The target was sigma-70 region 2 from Paenibacillus.

Target sequence: MNGTTALHDTVSLLRGVEHYCFQVAYYLLGNDLDAAEAGKHALLALARDRRFLNGGEDERKRLAKSAAIACAMKRAGAETATQKSG

Starting nanobody, numbered sequentially along the chain: QWQLVESGGGLVQAGGSLRLSCTASGFIFSVMVLGWYRQTAGNEREWVALINSRGIALYADSVKGRFTISRDNAKNTVYLQMNSLKPEDTAVYYCTALATSGGRRPGVYWGQGTPVTVSS

The predicted pose of the binder on its target:
């Protein structure tokens, strides 16, 4: 019972924060391609986060914001690390 | 090239206030995303507040309403005003600057950290 309902709810919960994750990533990264990638990785992380799946709406927004920031920072830092070898 | 120098950390009682400052020397401070992270012993760094080049601020929920991030481009400085401090705010606070988008090389830059201790 809860497994089927939880799966349906999971998809709905992720869709409810998809645009928000993109917006947060865009404000840090400044371009659509990087923001879309960071937003996608944020949604993947949220899909595996019990706090996101079991939390209320306010907690889900908080976690989505944090995940989007973390993924955006990681993407920007990865590009710097590649170039700092020289 | 970038230098980030934090100041303003220290010991304060719960309920008190501190103002952290981070002064950058570099080419273009006003186009960067600036911010503050913090780290407690044995844990990963966590974001606290970020402010982009247009002045849009983002806050971690644990500090919203108590902390205010601001920037003074004339002084190449970003500030974190921390009010109503709690013992769980005890951490090393790191200034960060993110160069993104446009014709700029992307990158994330970090200060050395300034310790903040909030006693109960």
């Amino acid at each position: 019972m809860n497994g089927t309902t939880a799966l349906h709810d999971t998809v709905s919960l992720l869709r409810g924060v998809e645009h928000y994750c993109f917006q947060v990533a865009y404000y840090l990264l400044g371009n659509d391609l990087d923001a879309a990638e960071a937003g996608k990785h944020a949604l993947l992380a949220l899909a595996r986060d019990r706090r996101f799946l079991n939390g209320g709406e306010d907690e889900r927004k908080r976690l989505a914001k944090s995940a989007a920031i973390a993924c955006a920072m990681k993407r920007a830092g990865a590009e710097t690390a590649t170039q700092k070898s020289g | 090239q970038w230098q980030l120098v934090e100041s303003g950390g220290g010991l304060v009682q719960a309920g008190g206030s501190l103002r952290l400052s981070c002064t950058a020397s570099g080419f273009i401070f006003s186009v960067m995303v600036l911010g503050w992270y913090r780290q407690t012993a044995g844990n990963e760094r966590e974001w606290v507040a970020l402010i982009n080049s247009r002045g849009i601020a983002l806050y971690a929920d644990s500090v919203k309403g108590r902390f205010t991030i601001s920037r003074d481009n004339a002084k190449n400085t970003v500030y974190l005003q921390m009010n109503s401090l709690k013992p769980e705010d005890t951490a090393v606070y790191y200034c960060t600057a993110l160069a993104t988008s446009g014709g700029r090389r992307p990158g994330v830059y970090w200060g050395q950290g300034t310790p903040v201790t909030v006693s109960s």

All structures and binding outcomes here were computed predictions, not laboratory measurements.

The first mutant, L50V+N52Y, changed the binder's CDR2 loop, where L50 rested against the target's L28 and I69 and N52 grazed its Y27. Compared with the starting design, it showed a large loss of predicted affinity. No reliable binding pose emerged. Valine may have been too short for that hydrophobic patch, or tyrosine too bulky beside it.

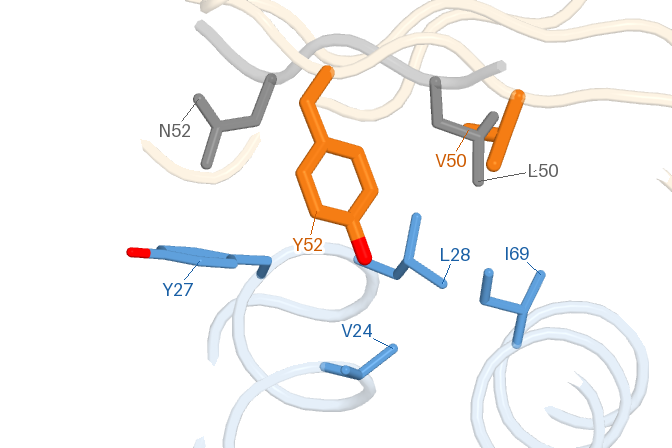
L50V+N52Y, with old side chains in gray, new ones in orange and the target's V24, Y27, L28 and I69 in blue. These views use one predicted model apiece and draw its polar contacts as dashes; only those that persist from model to model count as bonds in the text.

L50M+N52V+R54E+Y59E changed the same positions along with CDR2's R54, which had no lasting contact, and Y59, whose backbone hydrogen-bonded to the target's K65. The bottom line was much poorer predicted binding. The binder could not be placed with confidence, leaving no contacts to explain the loss.

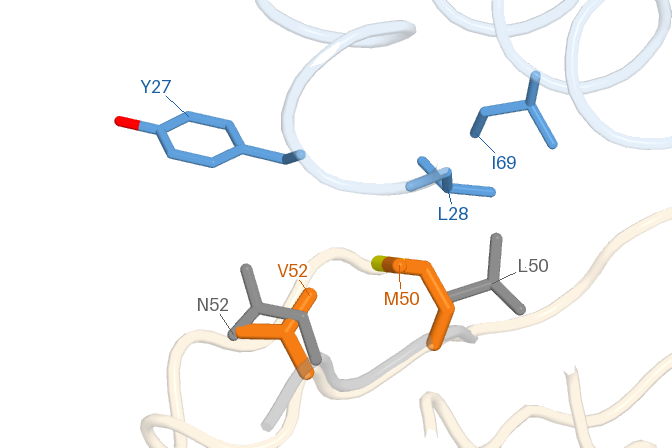
L50M and N52V laid onto the earlier pose, near the target's Y27, L28 and I69.

A57P replaced a CDR2 alanine that had no consistent contact with the target. It improved predicted binding and was carried forward. The proline only brushed the target's Y27, while L98 in the binder's CDR3 gained packing against the target's A76. Proline restricts backbone motion, so it may have steadied CDR2 in a shape that suited this surface.

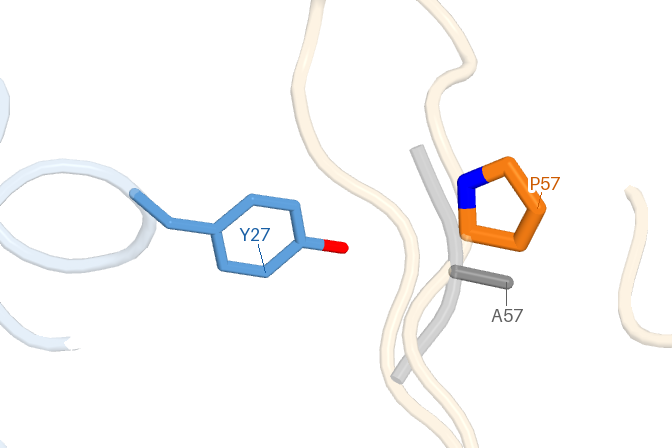
A57P beside the target's Y27.

Next came V33L+I51L+L58Y+V108F. V33 in CDR1 had leaned on the target's L28, and V108 in CDR3 on its M73. In CDR2, the I51 backbone had hydrogen-bonded to the target's Y27, and L58 had lain against that tyrosine and the target's K65. Introduced into the A57P binder, these mutations severely compromised predicted affinity. There was no dependable pose, though the larger side chains may have crowded the interface.

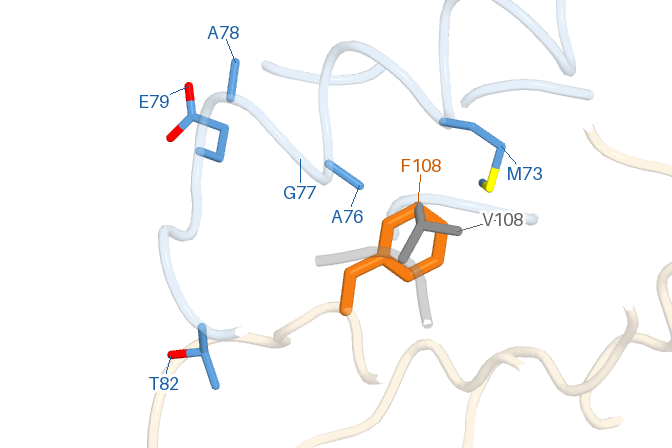
V108F with target residues including M73, A76 and G77.

N52M+I56V+R105Y+V108S spanned CDR2 and CDR3. In the best design so far, N52 and I56 both packed against the target's Y27 and hydrogen-bonded to it through their backbones. R105 had no regular partner, and V108 met the target's M73. With these mutations in place, modelled binding was far weaker. The pose was unresolved, but disturbing both contact patches at once was a plausible cause.

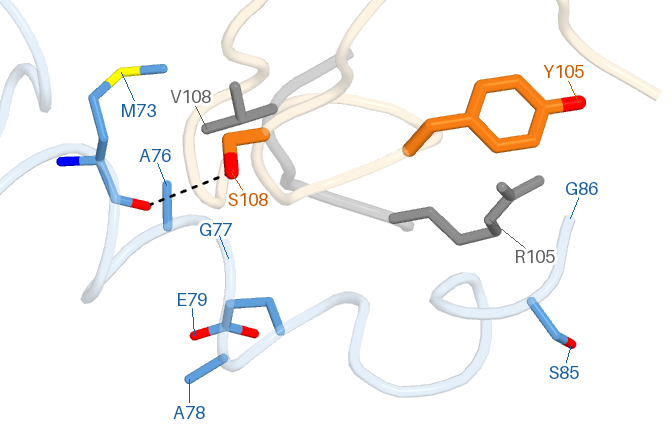
V108S and R105Y with target residues including M73, A76 and E79.

In V33W+I51L+L98H+G107Q, the original V33 and L98 both touched the target's L28, with L98 also reaching its A76. The backbones of I51 and G107 hydrogen-bonded to the target's Y27 and A76, respectively. Compared with the best design so far, this mutant showed a steep drop in predicted affinity. W33 hydrogen-bonded to the target's L28 backbone and reached its M73, but the binder shifted. The old hydrogen bonds vanished and H98 left the target's L28, while the binder's L50, T100 and V108 lost packing against the target's Y27, L29 and M73, respectively. Those losses probably outweighed the tryptophan's contribution.

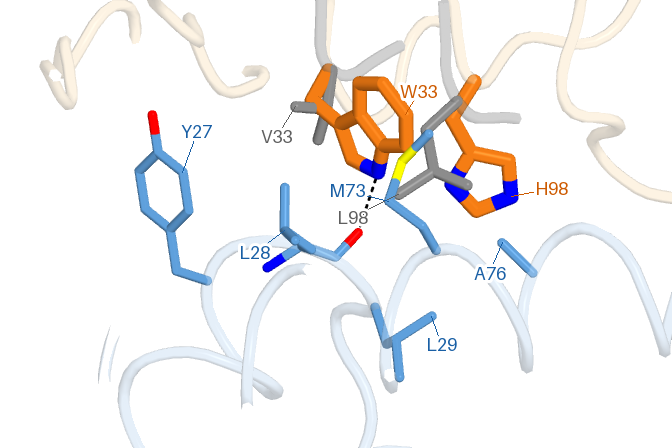
V33W and L98H with the target's Y27, L28, L29, M73 and A76.

R105K+V108A altered CDR3, exchanging an unengaged arginine and trimming the valine that sat against the target's M73. The result was poorer predicted binding. K105 just reached the target's E79, and A108 skimmed M73 and nearby target residues without settling against any. The binder's L98 picked up contact with that methionine, apparently too little to compensate.

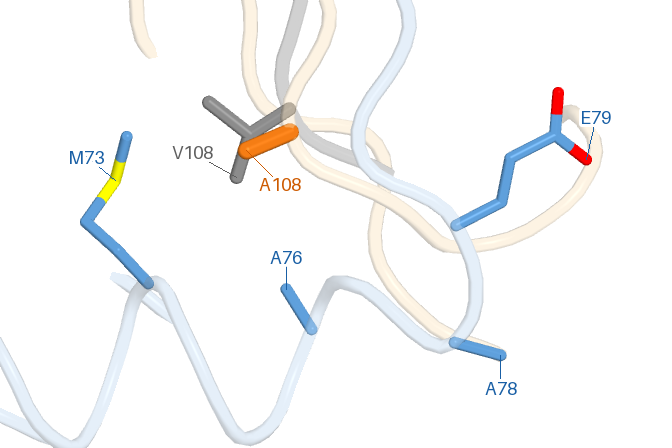
V108A, from R105K+V108A, with the target's M73, A76, A78 and E79.

V108A was then tried alone, shortening the same side chain beside the target's M73. It weakened predicted binding. Again the alanine made only glancing contacts while the binder's L98 gained the methionine. The loss therefore did not require R105K, and in this version of the loop, valine's extra methyl groups seemed to supply useful packing.

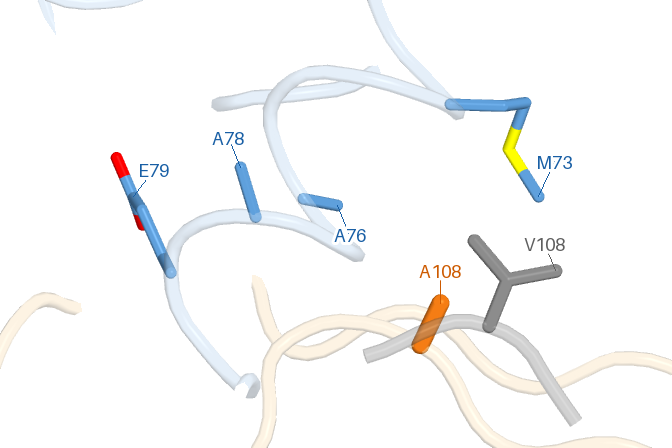
V108A with the target's M73, A76, A78 and E79.

N52F+Y59Q+R105Q+G107M replaced the unengaged R105 along with N52, Y59 and G107, whose backbones hydrogen-bonded to the target's Y27, K65 and A76, respectively. Introduced together, the mutations left predicted affinity badly compromised. No trustworthy pose showed why, although a new side chain can disrupt a backbone bond by forcing its loop to move.

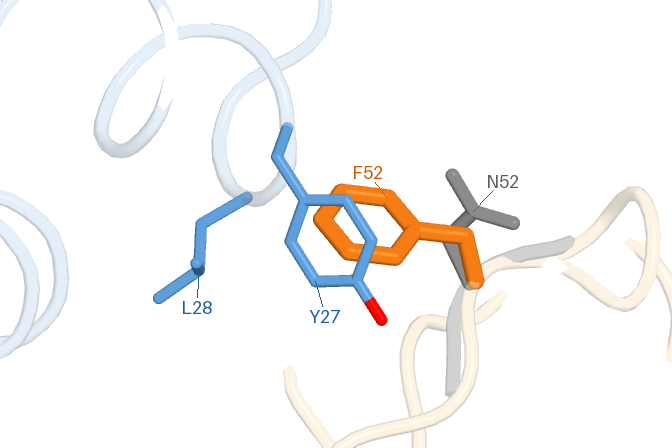
N52F laid onto the earlier pose, beside the target's Y27 and L28.

I56N put a polar amide in place of the CDR2 isoleucine that packed against and hydrogen-bonded to the target's Y27. With it in place, predicted binding was weaker than for the best design so far. N56 still touched the tyrosine, but the pose moved, and binder positions 50, 52 and 56 lost their backbone bonds to it. The branched, hydrophobic isoleucine probably helped align the loop around the ring.

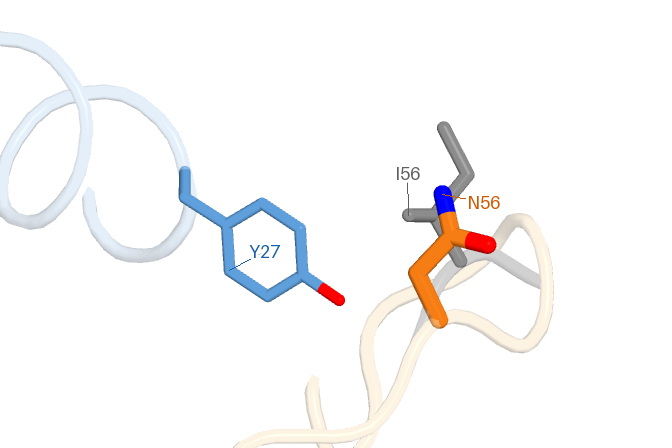
I56N beside the target's Y27.

M32A+S101G shortened one residue in CDR1 and another in CDR3, neither in sustained contact with the target. Compared with the best design so far, the mutant showed a gain in predicted affinity, and both mutations joined A57P. Neither new residue engaged the target. Elsewhere, the binder's L98 traded the target's A76 for M73, its L58 and T100 lost some packing, and its R105 approached the target's similarly charged R75. These contacts did not readily explain the gain.

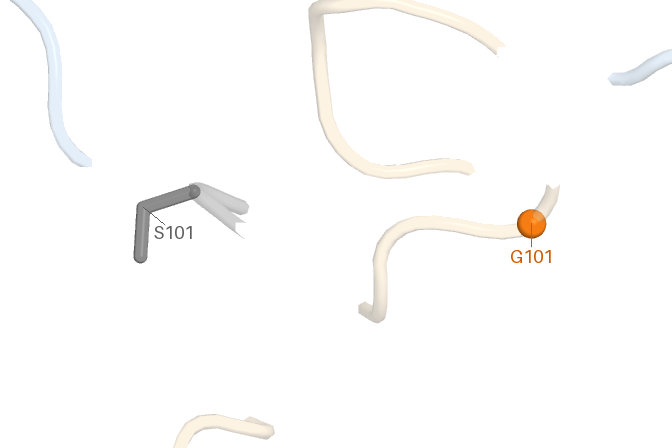
S101G, with the old binder laid onto the new pose and no target residue near enough to draw.

I56D+G107S changed the isoleucine against the target's Y27 and a CDR3 glycine that now only grazed its A76. The upshot was far poorer predicted binding. The binder shifted, and D56 kept the backbone bond to the tyrosine but lost the packing, while S107 made only faint contacts. A carboxylate was probably a poor partner for the aromatic ring, although the serine may have contributed too.

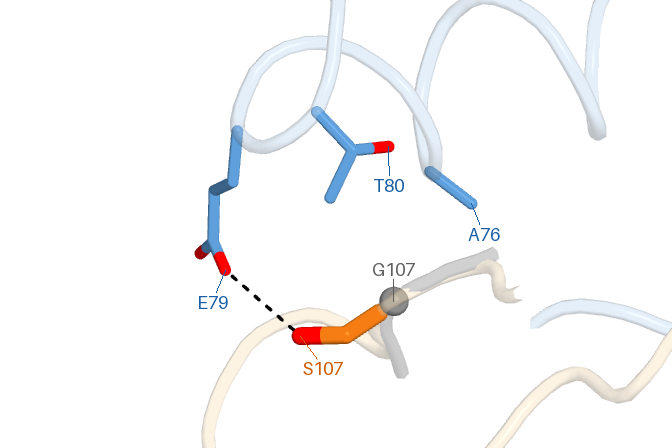
G107S with the target's A76, E79 and T80.

V108A was next made in the A57P+M32A+S101G design, where the valine nestled against the target's M73, A76 and G77. The mutation weakened modelled binding. Alanine packed against the target's A78 instead, which seemed an inadequate substitute for the broader patch.

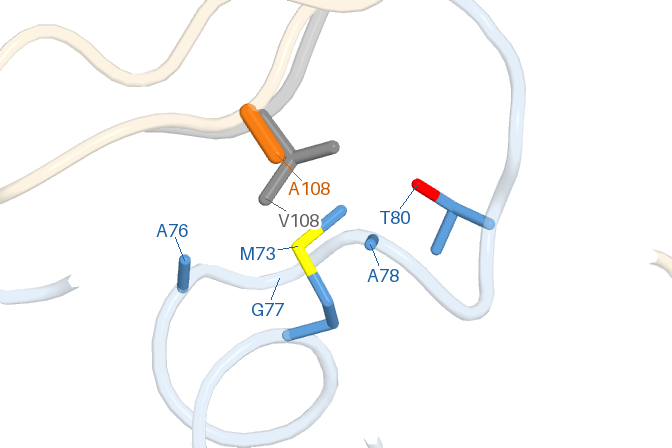
V108A with the target's M73, A76, G77, A78 and T80.

I56K+V108A combined that truncation with a lysine in place of the isoleucine at the target's Y27. Introduced into the binder, the pair reduced predicted affinity. K56 still lay against the ring, perhaps through its hydrocarbon stem, but lost the backbone bond, and A108 only skimmed the valine's former partners. Either change could have contributed.

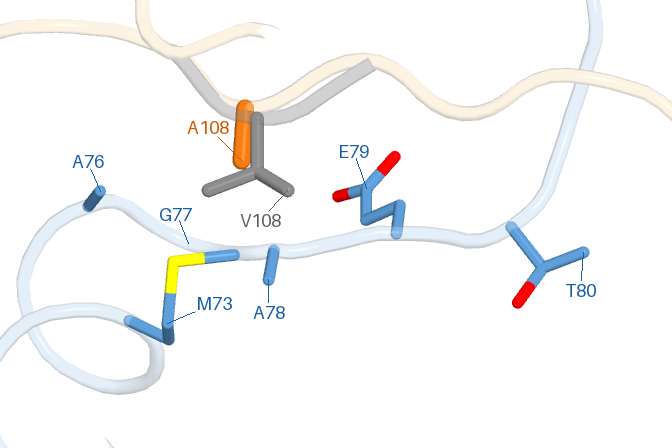
V108A, from I56K+V108A, with target residues including M73, A76 and G77.

L50W+N52V+Y59W+P106Y brought in three aromatic side chains. The binder's L50 and N52 had made backbone bonds to the target's Y27, with L50 also covering its L28 and I69. Y59 had bonded to the target's K65, and P106 in CDR3 had rested on its L29. With these mutations in place, predicted binding was much weaker. No convincing pose was found, possibly because the larger rings did not fit.

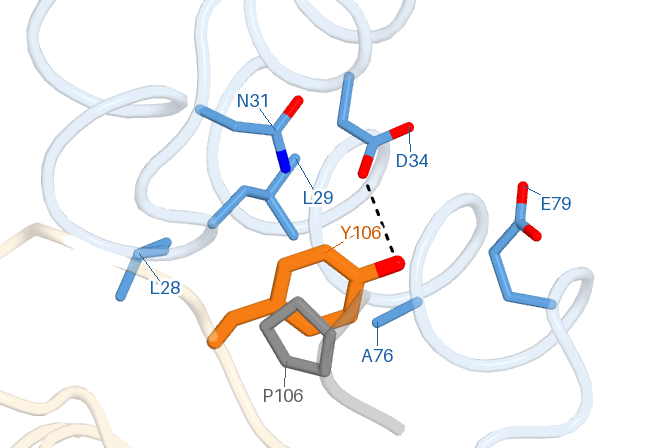
P106Y with target residues including L29, N31 and D34.

L98I+G102R+G107A+V108A lay entirely in CDR3. L98 had packed against the target's L28 and M73, G102 had no stable contact, G107 had brushed the target's A76, and V108 had covered its M73, A76 and G77. Compared with the best design so far, this mutant gained predicted affinity, and all four mutations were kept. I98 retained the leucine's partners, R102 stayed unengaged and A107 remained a light contact. A108 now packed against the target's A76 and formed a backbone-to-backbone hydrogen bond with it. The accompanying mutations may have repositioned the loop so that alanine, previously unfavorable, fitted well, but no single mutation could be credited.

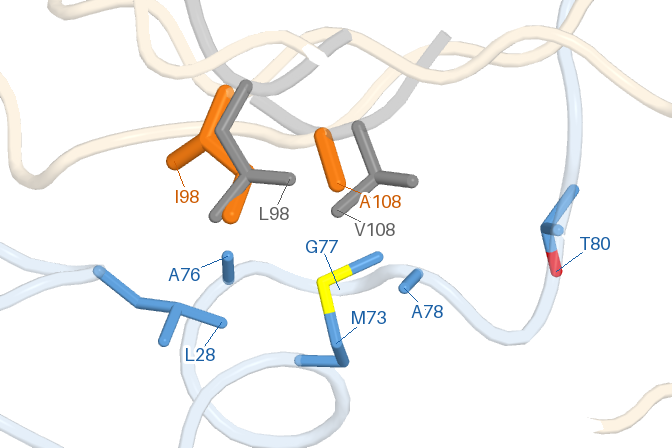
V108A and L98I with target residues including L28, M73 and A76.

N52Y+I56L+L58F+A108S replaced CDR2 residues gathered around the target's Y27, plus the alanine bonded to its A76. The bottom line was a large decline in predicted binding. Without a reliable pose the cause stayed uncertain, though extra aromatic bulk may have crowded the target's tyrosine.

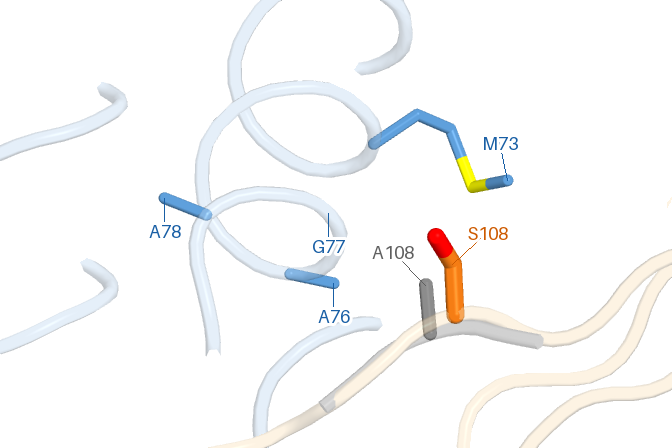
A108S with the target's M73, A76, G77 and A78.

V31T+V33R changed CDR1, where V31 had no persistent contact and V33 sat against the target's Y27 and L28. The pair improved predicted binding and was kept. T31 remained unengaged, while R33 packed against the target's L28 and hydrogen-bonded to the backbone of its L28 and L29. The binder's I98 also gained packing against the target's A76, and R105 and A107 against its E79. Arginine's long stem and hydrogen-donating tip plausibly suited the carbonyls at the end of this target helix, although V33R was never tested alone.

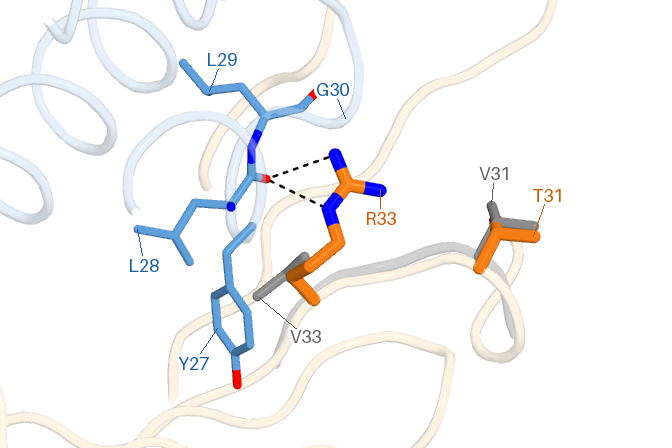
V33R and V31T with the target's Y27, L28, L29 and G30.

That mutant was the overall best, carrying V31T+M32A+V33R+A57P+L98I+S101G+G102R+G107A+V108A, and it was predicted to bind far better than the starting nanobody.

Final sequence: QWQLVESGGGLVQAGGSLRLSCTASGFIFSTARLGWYRQTAGNEREWVALINSRGIPLYADSVKGRFTISRDNAKNTVYLQMNSLKPEDTAVYYCTAIATGRGRRPAAYWGQGTPVTVSS

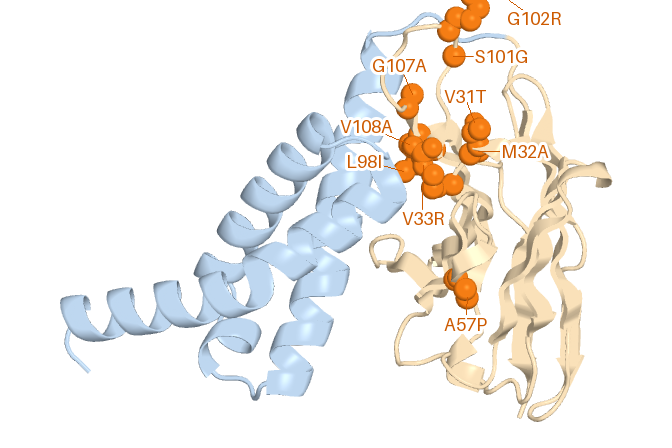
The final complex, with the target in pale blue, the binder in pale orange and side chains that differ from the start as orange spheres.

The predictions favored a binder that wrapped CDR2 around the target's Y27, with backbone hydrogen bonds from L50, I51, N52 and I56, hydrophobic side chains at 50, 56 and 58, and proline at 57. They also favored nonpolar cover for the target's L28, I69 and M73, supplied by the binder's L50 and I98 and its framework aromatics Y37, W47 and W110, though those aromatics were never varied.

Around that core, the best model used polar contacts. The binder's R33 reached the target's backbone, its Y59 backbone bonded to the target's K65, R104 bonded to the target's Q83, and R105 formed a salt bridge with the target's D34. Binder position 108 suited a compact nonpolar residue: valine was preferred over alanine in direct comparisons, and alanine came out ahead only alongside L98I+G102R+G107A.

The predictions argued against polar or charged residues at binder position 56, and against replacing L50 or N52 or adding aromatic bulk to CDR2. Every mutant that changed N52 lacked a reliable pose, but each carried other mutations, so that warning applied to the combinations more firmly than to any one side chain.